Scientist: Our target is 4-vinyl reductase from a Clostridia bacterium, and the chain we have may be only one domain of it. Its sequence is: MGGRSVTAVVGREIGKSLGCMTVEDFLKVLLDLKIGMPEVVEKSERKIVIQLHDCMVCDGMDDVGEMVCDLEGAIIEGALASILNRPVSVKETQCNCNGDGVCEFTATIR
The binder is a nanobody, numbered straight along the chain rather than by an antibody scheme. It starts as: QVQLVESGGGLVQAGDSLRLACAASGITFSIHAMGWFRQAPGKEREYIARISWSSRRIYYADSVKGRYTISRDNAKNTAYLQMNSLKPEDTANYYCAAGIVFLPDDDESLFDYWGQGTQVTVSS

Computed backbone of the complex, before any changes:
Amino acid sequence: MGGRSVTAVVGREIGKSLGCMTVEDFLKVLLDLKIGMPEVVEKSERKIVIQLHDCMVCDGMDDVGEMVCDLEGAIIEGALASILNRPVSVKETQCNCNGDGVCEFTATIR
Amino acid sequence: QVQLVESGGGLVQAGDSLRLACAASGITFSIHAMGWFRQAPGKEREYIARISWSSRRIYYADSVKGRYTISRDNAKNTAYLQMNSLKPEDTANYYCAAGIVFLPDDDESLFDYWGQGTQVTVSS
């Protein structure tokens, strides 16, 4: 585990515990929890890219925002790994908070 | 169970306008991209238009660009296709579709759910 982040461990466990069976179910959970308005903008055998629109925590300019984005990434990682039954690594590849508040997470599926 | 129900089709004359509606149930409409396709007798199904859940991303096939407008009302779980300046070659069965993946692509595999279609017939 690169860096012993409590956020990463907790987030992955939360994502797994959601019990989602499909990506669609997971996106609905993100919406219901008011984390943001999710959209899948790339999907292949090895890669899923999810954007969260209207993400209130995507300001990116404060330490709390960074911690929440790390948590979101870890939740996505845990949920997708559980849904796909495969190792998944998630990185935040974009955080654009200019008015619209968009966070982008790229999941690599092994 | 998911249902997409198209309505608003019919017989019209060349130059007329029609507005199609696609009422969705059984899905979380606000996370689905919506699309419209059509199929003329004896032809492959043809992509027409798609719209993201936020309506911020809209794409049209070249064959209908400038004449058709896609829109949606997330509060009513309904997508719309406004068709203007209709031509006999627009005669087809029109299908709405829904999917969680949004790409500017005419690939039918991006859509998980399909309606049964509504017939539009344009006479000369």
């Amino acid at each position: 585990m690169g860096g012993r982040s409590v956020t990463a461990v907790v987030g992955r466990e939360i994502g797994k515990s959601l019990g989602c069976m499909t990506v669609e179910d997971f996106l609905k959970v993100l919406l219901d929890l008011k984390i943001g308005m999710p959209e899948v903008v790339e999907k292949s055998e090895r890669k899923i890219v999810i954007q969260l629109h209207d993400c209130m925590v995507c300001d990116g300019m404060d330490d709390v925002g960074e911690m929440v984005c790390d948590l979101e990434g870890a939740i996505i990682e845990g949920a997708l790994a559980s849904i796909l039954n495969r190792p998944v690594s998630v990185k935040e590849t974009q955080c654009n908070c200019n008015g619209d508040g968009v966070c982008e997470f790229t999941a690599t599926i092994r | 169970q998911v249902q997409l129900v198209e309505s608003g089709g019919g017989l019209v004359q060349a130059g007329d306008s029609l507005r199609l509606a696609c009422a969705a149930s059984g899905i979380t409409f606000s996370i689905h991209a919506m699309g419209w396709f059509r199929q003329a007798p004896g032809k492959e199904r043809e992509y027409i238009a798609r719209i993201s859940w936020s309506s911020r991303r809209i794409y049209y096939a070249d064959s209908v660009k400038g004449r058709y407008t896609i829109s949606r009302d997330n509060a009513k779980n309904t997508a719309y296709l406004q068709m203007n300046s209709l031509k006999p070659e627009d005669t087809a069965n029109y299908y709405c579709a829904a999917g969680i993946v949004f790409l500017p692509d005419d690939d039918e595999s991006l859509f998980d759910y399909w309606g049964q279609g509504t017939q539009v017939t344009v006479s000369s």
Which part of the target does it face?

Colleague: A helix carrying Val23, Glu24, Leu27, Lys28 and Leu31, and strands carrying Met37 to Lys43 plus His53. The surface is mixed: greasy patches broken up by the acids Glu24, Glu39 and Glu42 and by the lysines. In the starting model, the binder's CDR1 and CDR3 cover the helix, CDR2 sits over Met37, Glu39 and His53, and CDR3 also runs along Val40. The structures, and the verdicts on whether an edit helps, hurts or changes nothing, are all computed, not measured.

Scientist: Begin in CDR1. What does S30L do?

Colleague: It brings a predicted gain, so Leu30 is carried forward. The binder's Ser30 only grazes the target's Leu31 and Met37, while Leu30 lies firmly against Met37. Presumably a nonpolar side chain suits that greasy neighbour better than a small polar one.

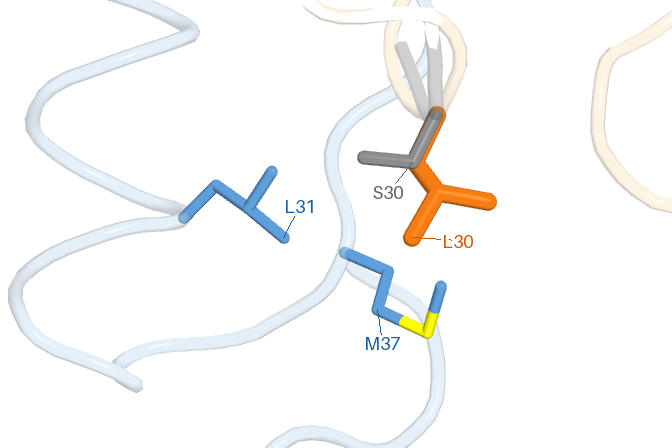
Close-up of S30L, with the old side chain in gray, the new one in orange and the target's Leu31 and Met37 in blue. Throughout, dashed lines are the polar contacts of just the one model drawn; some don't hold up in repeat predictions, and the text doesn't count them.

Scientist: With Leu30 in the best design so far, how does L30H compare?

Colleague: The modelled interaction gets weaker, and Leu30 stays. His30 touches the target's Leu31 but gives up Met37. Elsewhere, the binder's Arg56 picks up a contact with the target's Asp100, which doesn't rescue the mutant. A more polar ring is probably a poorer match for this nonpolar pair.

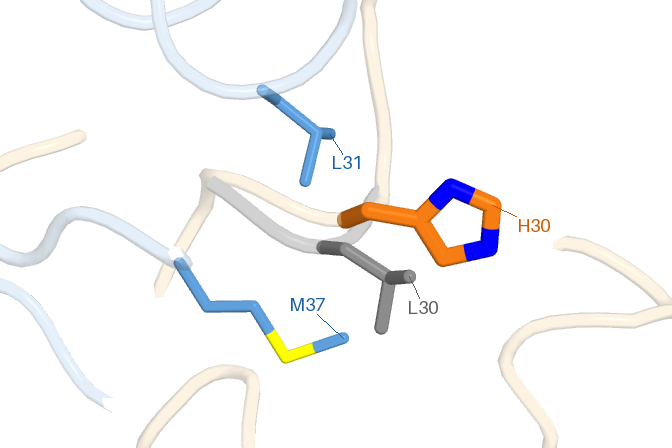
Close-up of L30H, with the target's Leu31 and Met37.

Scientist: Now CDR2. What about R57W?

Colleague: This mutant is predicted to bind more weakly than the best design so far, so the edit is dropped. Arg57 rests on the target's Val41 and hydrogen-bonds to Gln51. Trp57 merely brushes Glu39 and Gln51. My inference is that losing the arginine's charge and hydrogen bond costs more than a large aromatic ring returns here.

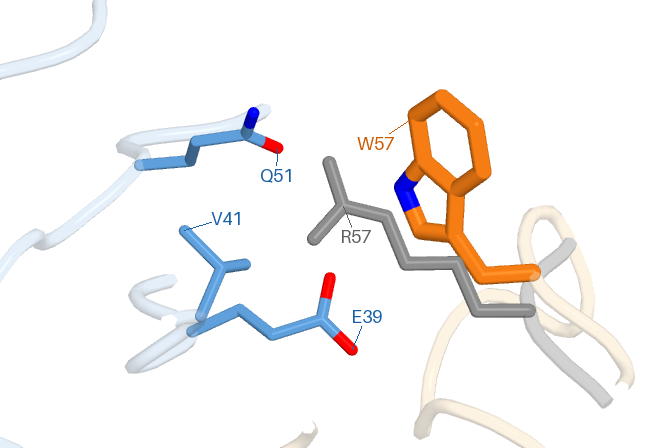
Close-up of R57W, with the target's Glu39, Val41 and Gln51.

Scientist: Back in CDR1, His32 faces the helix. What happens with H32E?

Colleague: A large predicted loss; His32 is kept. His32 hydrogen-bonds to the target's Glu24 and lies against it. For the mutant, the model can't settle on a trustworthy arrangement, so its new contacts can't be read. Like charges offer a likely reason: the edit points an acid at an acid.

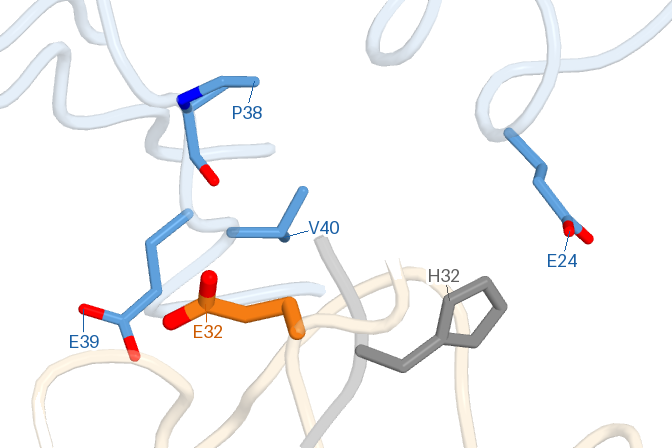
Close-up of H32E, the variant laid onto the earlier design's pose, with the target's Glu24, Pro38, Glu39 and Val40.

Scientist: Tyr113, in CDR3, meets the same glutamate. Does Y113D change much?

Colleague: Yes, for the worse: the predicted effect is negative, and Tyr113 remains. The tyrosine both hydrogen-bonds to the target's Glu24 and packs against it, whereas Asp113 holds no lasting contact with the target. The binder's neighbouring Asp112 also no longer sits near Glu24. Again, a negative side chain seems a poor partner for that acid.

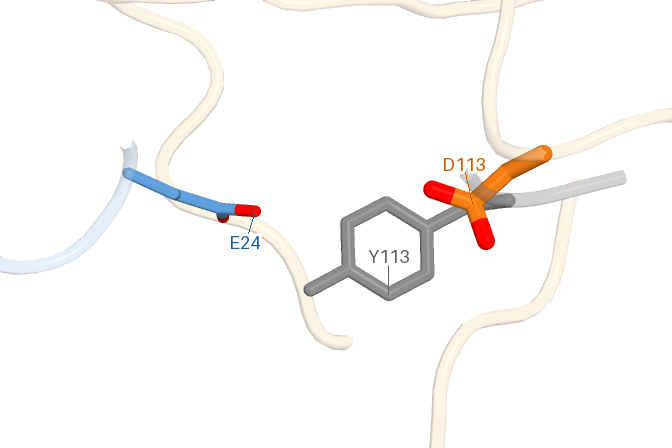
Close-up of Y113D, with the target's Glu24.

Scientist: Next is S52N, in CDR2.

Colleague: The modelled interaction gets much stronger, and Asn52 joins Leu30 in the best design so far. Yet Ser52 and Asn52 both hydrogen-bond to the target's Glu39, so that bond alone can't account for the gain. Around it, the binder's Leu30 adds contact with Leu31 and Ile31 adds contact with Met37, while Trp53 loses a hydrogen bond to the backbone of Pro38. Perhaps the larger polar side chain simply fills this spot better.

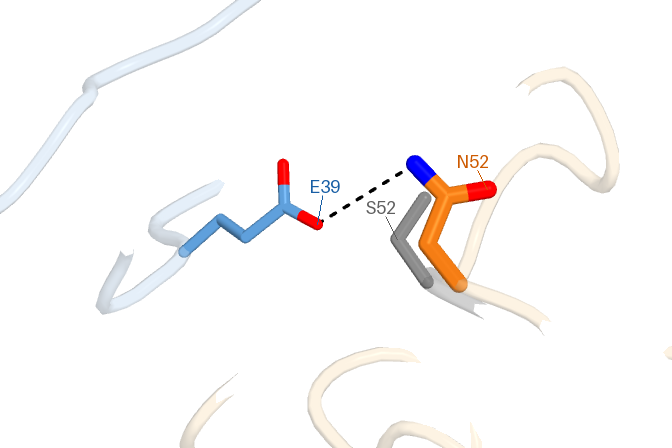
Close-up of S52N, with the target's Glu39.

Scientist: If size matters there, what does N52L do?

Colleague: It is predicted to bind far more weakly, so Asn52 stays. Leu52 still lies against the target's Glu39 but can't hydrogen-bond to it, and the binder's Ile31 lets go of Met37. Bulk without polarity appears to be the wrong match for a charged glutamate.

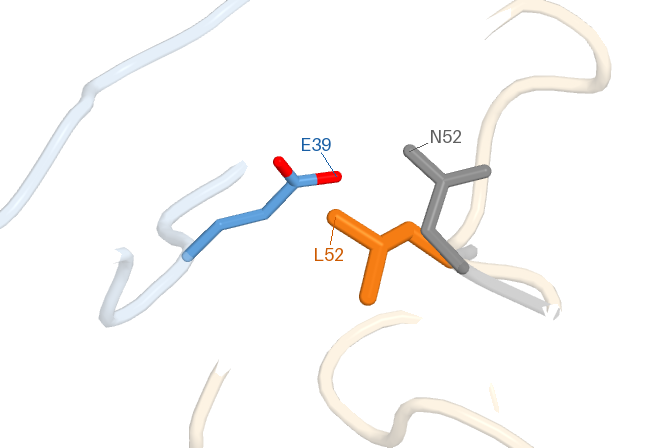
Close-up of N52L, with the target's Glu39.

Scientist: In CDR3, V101L is a modest change, one nonpolar side chain for another. And the result?

Colleague: A predicted loss, and Val101 is retained. Both side chains pack against the target's Val40 and Lys43, so the listed contacts don't explain the drop. The extra bulk may fit less well, but that is a guess.

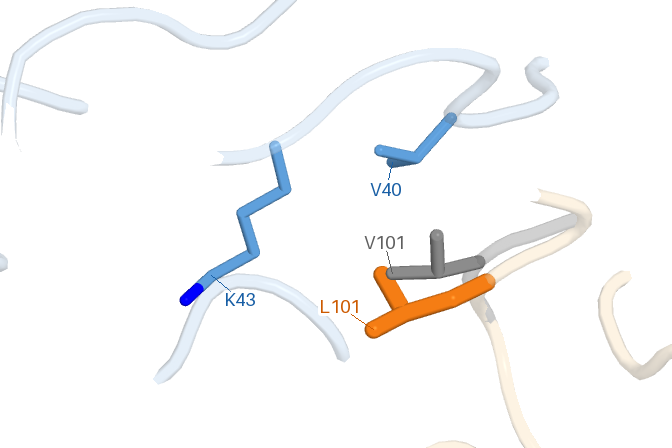
Close-up of V101L, with the target's Val40 and Lys43.

Scientist: Trp53 is the big aromatic of CDR2. How does W53L fare?

Colleague: The predicted binding is about level with the best design so far, so the tryptophan is kept. Leu53 touches the same three target residues: Met37, Glu39 and His53. Other contacts shift: the binder's Thr28 gains Lys28, Arg56 gains Asp100, and Ile100 gains a backbone-to-backbone hydrogen bond with Val40, while Ile31 loses Met37. A nonpolar side chain seems to be enough here, aromatic or not.

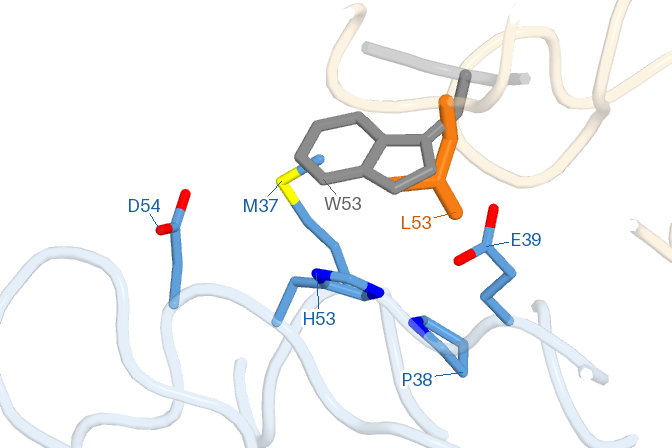
Close-up of W53L, with the target's Met37, Pro38, Glu39, His53 and Asp54.

Scientist: Position 30 has been serine, leucine and histidine. What about L30E?

Colleague: The modelled interaction gets weaker, and Leu30 holds its place. Glu30 keeps the target's Leu31 but loses Met37, just as His30 did. A charged side chain likely gains little from two greasy neighbours.

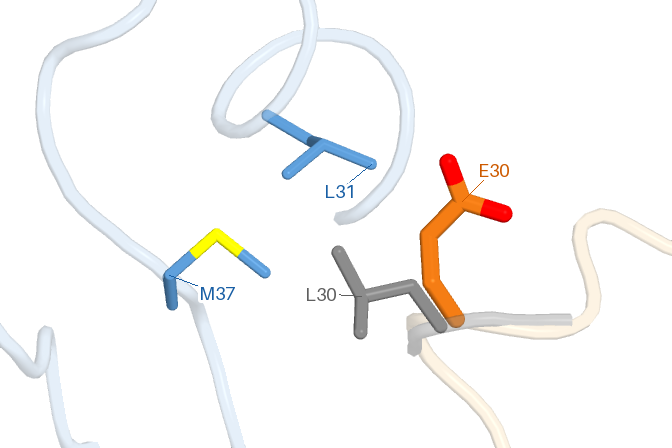
Close-up of L30E, with the target's Leu31 and Met37.

Scientist: Ile27 sits at the start of CDR1 and hardly meets the target. Does I27H matter?

Colleague: Considerably: the predicted loss is large, and Ile27 stays. Its own light touch on the target's Glu24 vanishes, but more goes missing nearby. The binder's Ile31 drops Leu27 and Pro38, and His32 no longer packs on Glu24. Ile27 may matter mainly by supporting its neighbours, a role a polar histidine could fill poorly.

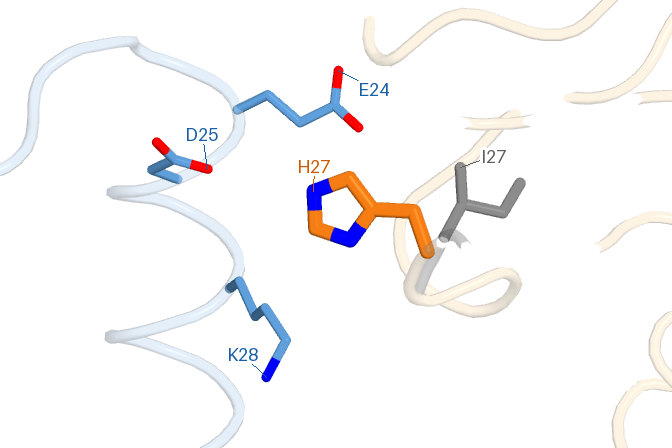
Close-up of I27H, with the target's Glu24, Asp25 and Lys28.

Scientist: L103G strips a CDR3 side chain away altogether. What does that do?

Colleague: The predicted effect is positive, so Gly103 joins Leu30 and Asn52 in the best design so far. That is surprising on contacts alone: Leu103 packs on the target's Val41, and Gly103 scarcely reaches it. Nothing in the listed contacts explains the gain. Glycine does give a loop more freedom, which might help, but the model doesn't show that it does.

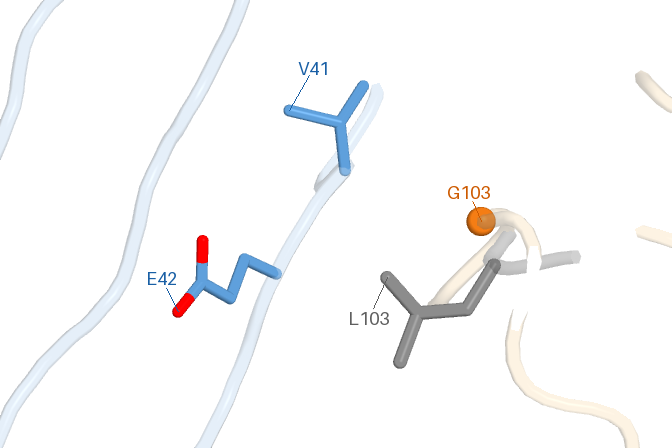
Close-up of L103G, with the target's Val41 and Glu42.

Scientist: Ile100 reaches the helix from CDR3. How about I100E?

Colleague: It is predicted to bind far more weakly, and Ile100 is kept. The isoleucine nestles among the target's Val23, Glu24 and Leu27. Glu100 keeps Val23, hydrogen-bonds to the backbone of Glu24 and forms a salt bridge with Lys43, but it loses Leu27 and brings its negative charge close to that of Glu24. The new polar contacts apparently don't repay the repulsion and the lost greasy contact.

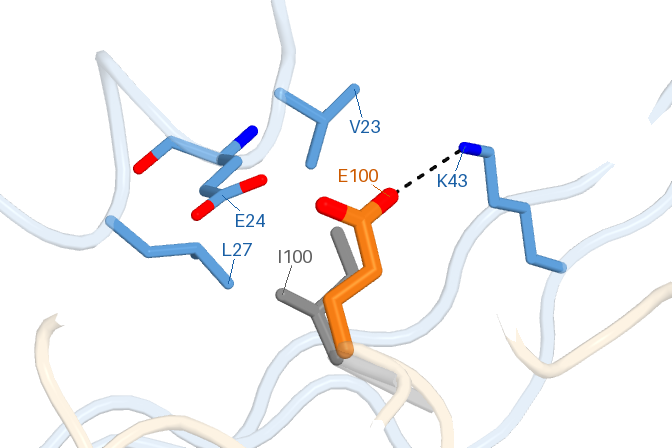
Close-up of I100E, with the target's Val23, Glu24, Leu27 and Lys43.

Scientist: N52S puts the original serine back, now alongside Leu30 and Gly103. What changes?

Colleague: A large predicted loss, so Asn52 stays. This time the serine only skims the target's Glu39, without the hydrogen bond. The binder's Leu30 loses Leu31, and Ile31 loses Met37. In return, Trp53 hydrogen-bonds to the backbone of Pro38 and Arg56 to His53, which isn't enough. Serine is polar too, so its shorter reach is the likelier weakness.

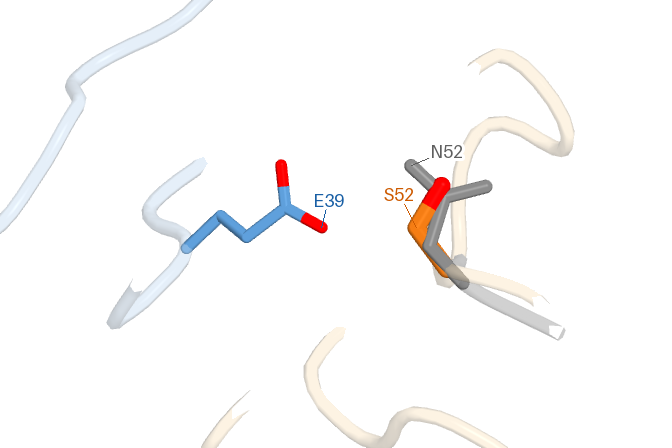
Close-up of N52S, with the target's Glu39.

Scientist: Returning to position 100, what about the gentler I100V?

Colleague: Predicted binding is essentially unchanged, and Ile100 remains. Val100 still packs on the target's Glu24 and Leu27, missing only Val23. Keeping a nonpolar, branched side chain probably preserves most of what matters.

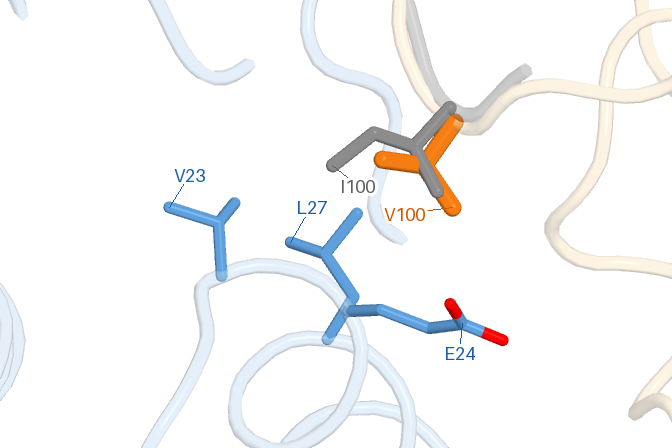
Close-up of I100V, with the target's Val23, Glu24 and Leu27.

Scientist: And I100P, which is nonpolar as well?

Colleague: The modelled interaction gets far weaker, so Ile100 stays. Pro100 just grazes the target's Glu24, Leu27 and Val40. Being nonpolar is evidently not sufficient; proline's rigid ring may keep it from settling against the helix.

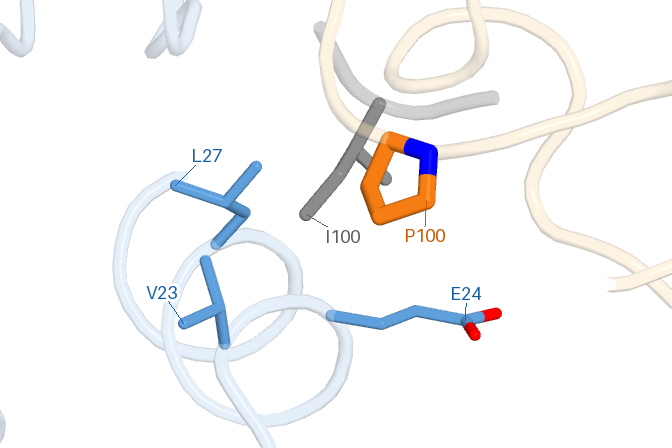
Close-up of I100P, with the target's Val23, Glu24 and Leu27.

Scientist: So where does that leave the best design?

Colleague: With S30L/S52N/L103G, predicted to bind far more tightly than the start. In its model, Arg57 also forms a salt bridge with the target's Glu39. The full sequence is: QVQLVESGGGLVQAGDSLRLACAASGITFLIHAMGWFRQAPGKEREYIARINWSSRRIYYADSVKGRYTISRDNAKNTAYLQMNSLKPEDTANYYCAAGIVFGPDDDESLFDYWGQGTQVTVSS

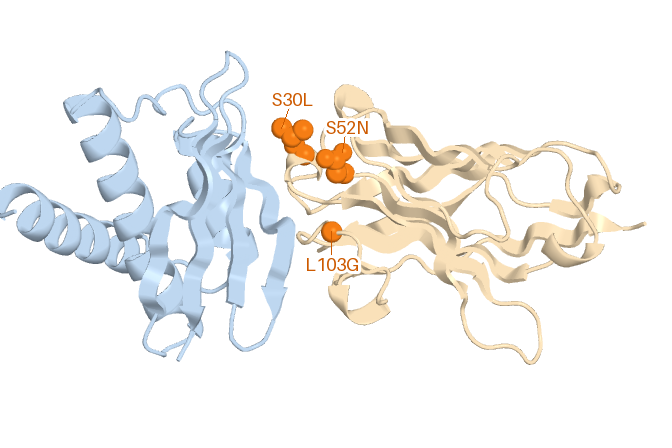
The whole final complex, target in pale blue and binder in pale orange, with the side chains that differ from the start as orange spheres.

Scientist: What, then, does this target want from a binder?

Colleague: The predictions favor greasy side chains where the helix and Met37 are greasy. At position 30, leucine does better than serine, histidine or glutamate. At position 100, isoleucine or valine serves, but glutamate and proline don't. Position 53 accepts tryptophan or leucine about equally.

Around the acids, they favor neutral or positive partners that can hydrogen-bond: His32 and Tyr113 at Glu24, and Asn52 and Arg57 near Glu39. Position 52 seems to need both polarity and reach, since leucine and serine each fall well short of asparagine.

The clearest thing to avoid is a new acid facing this site: each one tried, at positions 30, 32, 100 and 113, is predicted to weaken binding. It also pays to leave Ile27 in place, although it hardly touches the target. Two preferences remain unexplained by contacts: valine over leucine at 101, and glycine over leucine at 103. Whether any of these designs really binds is still unknown.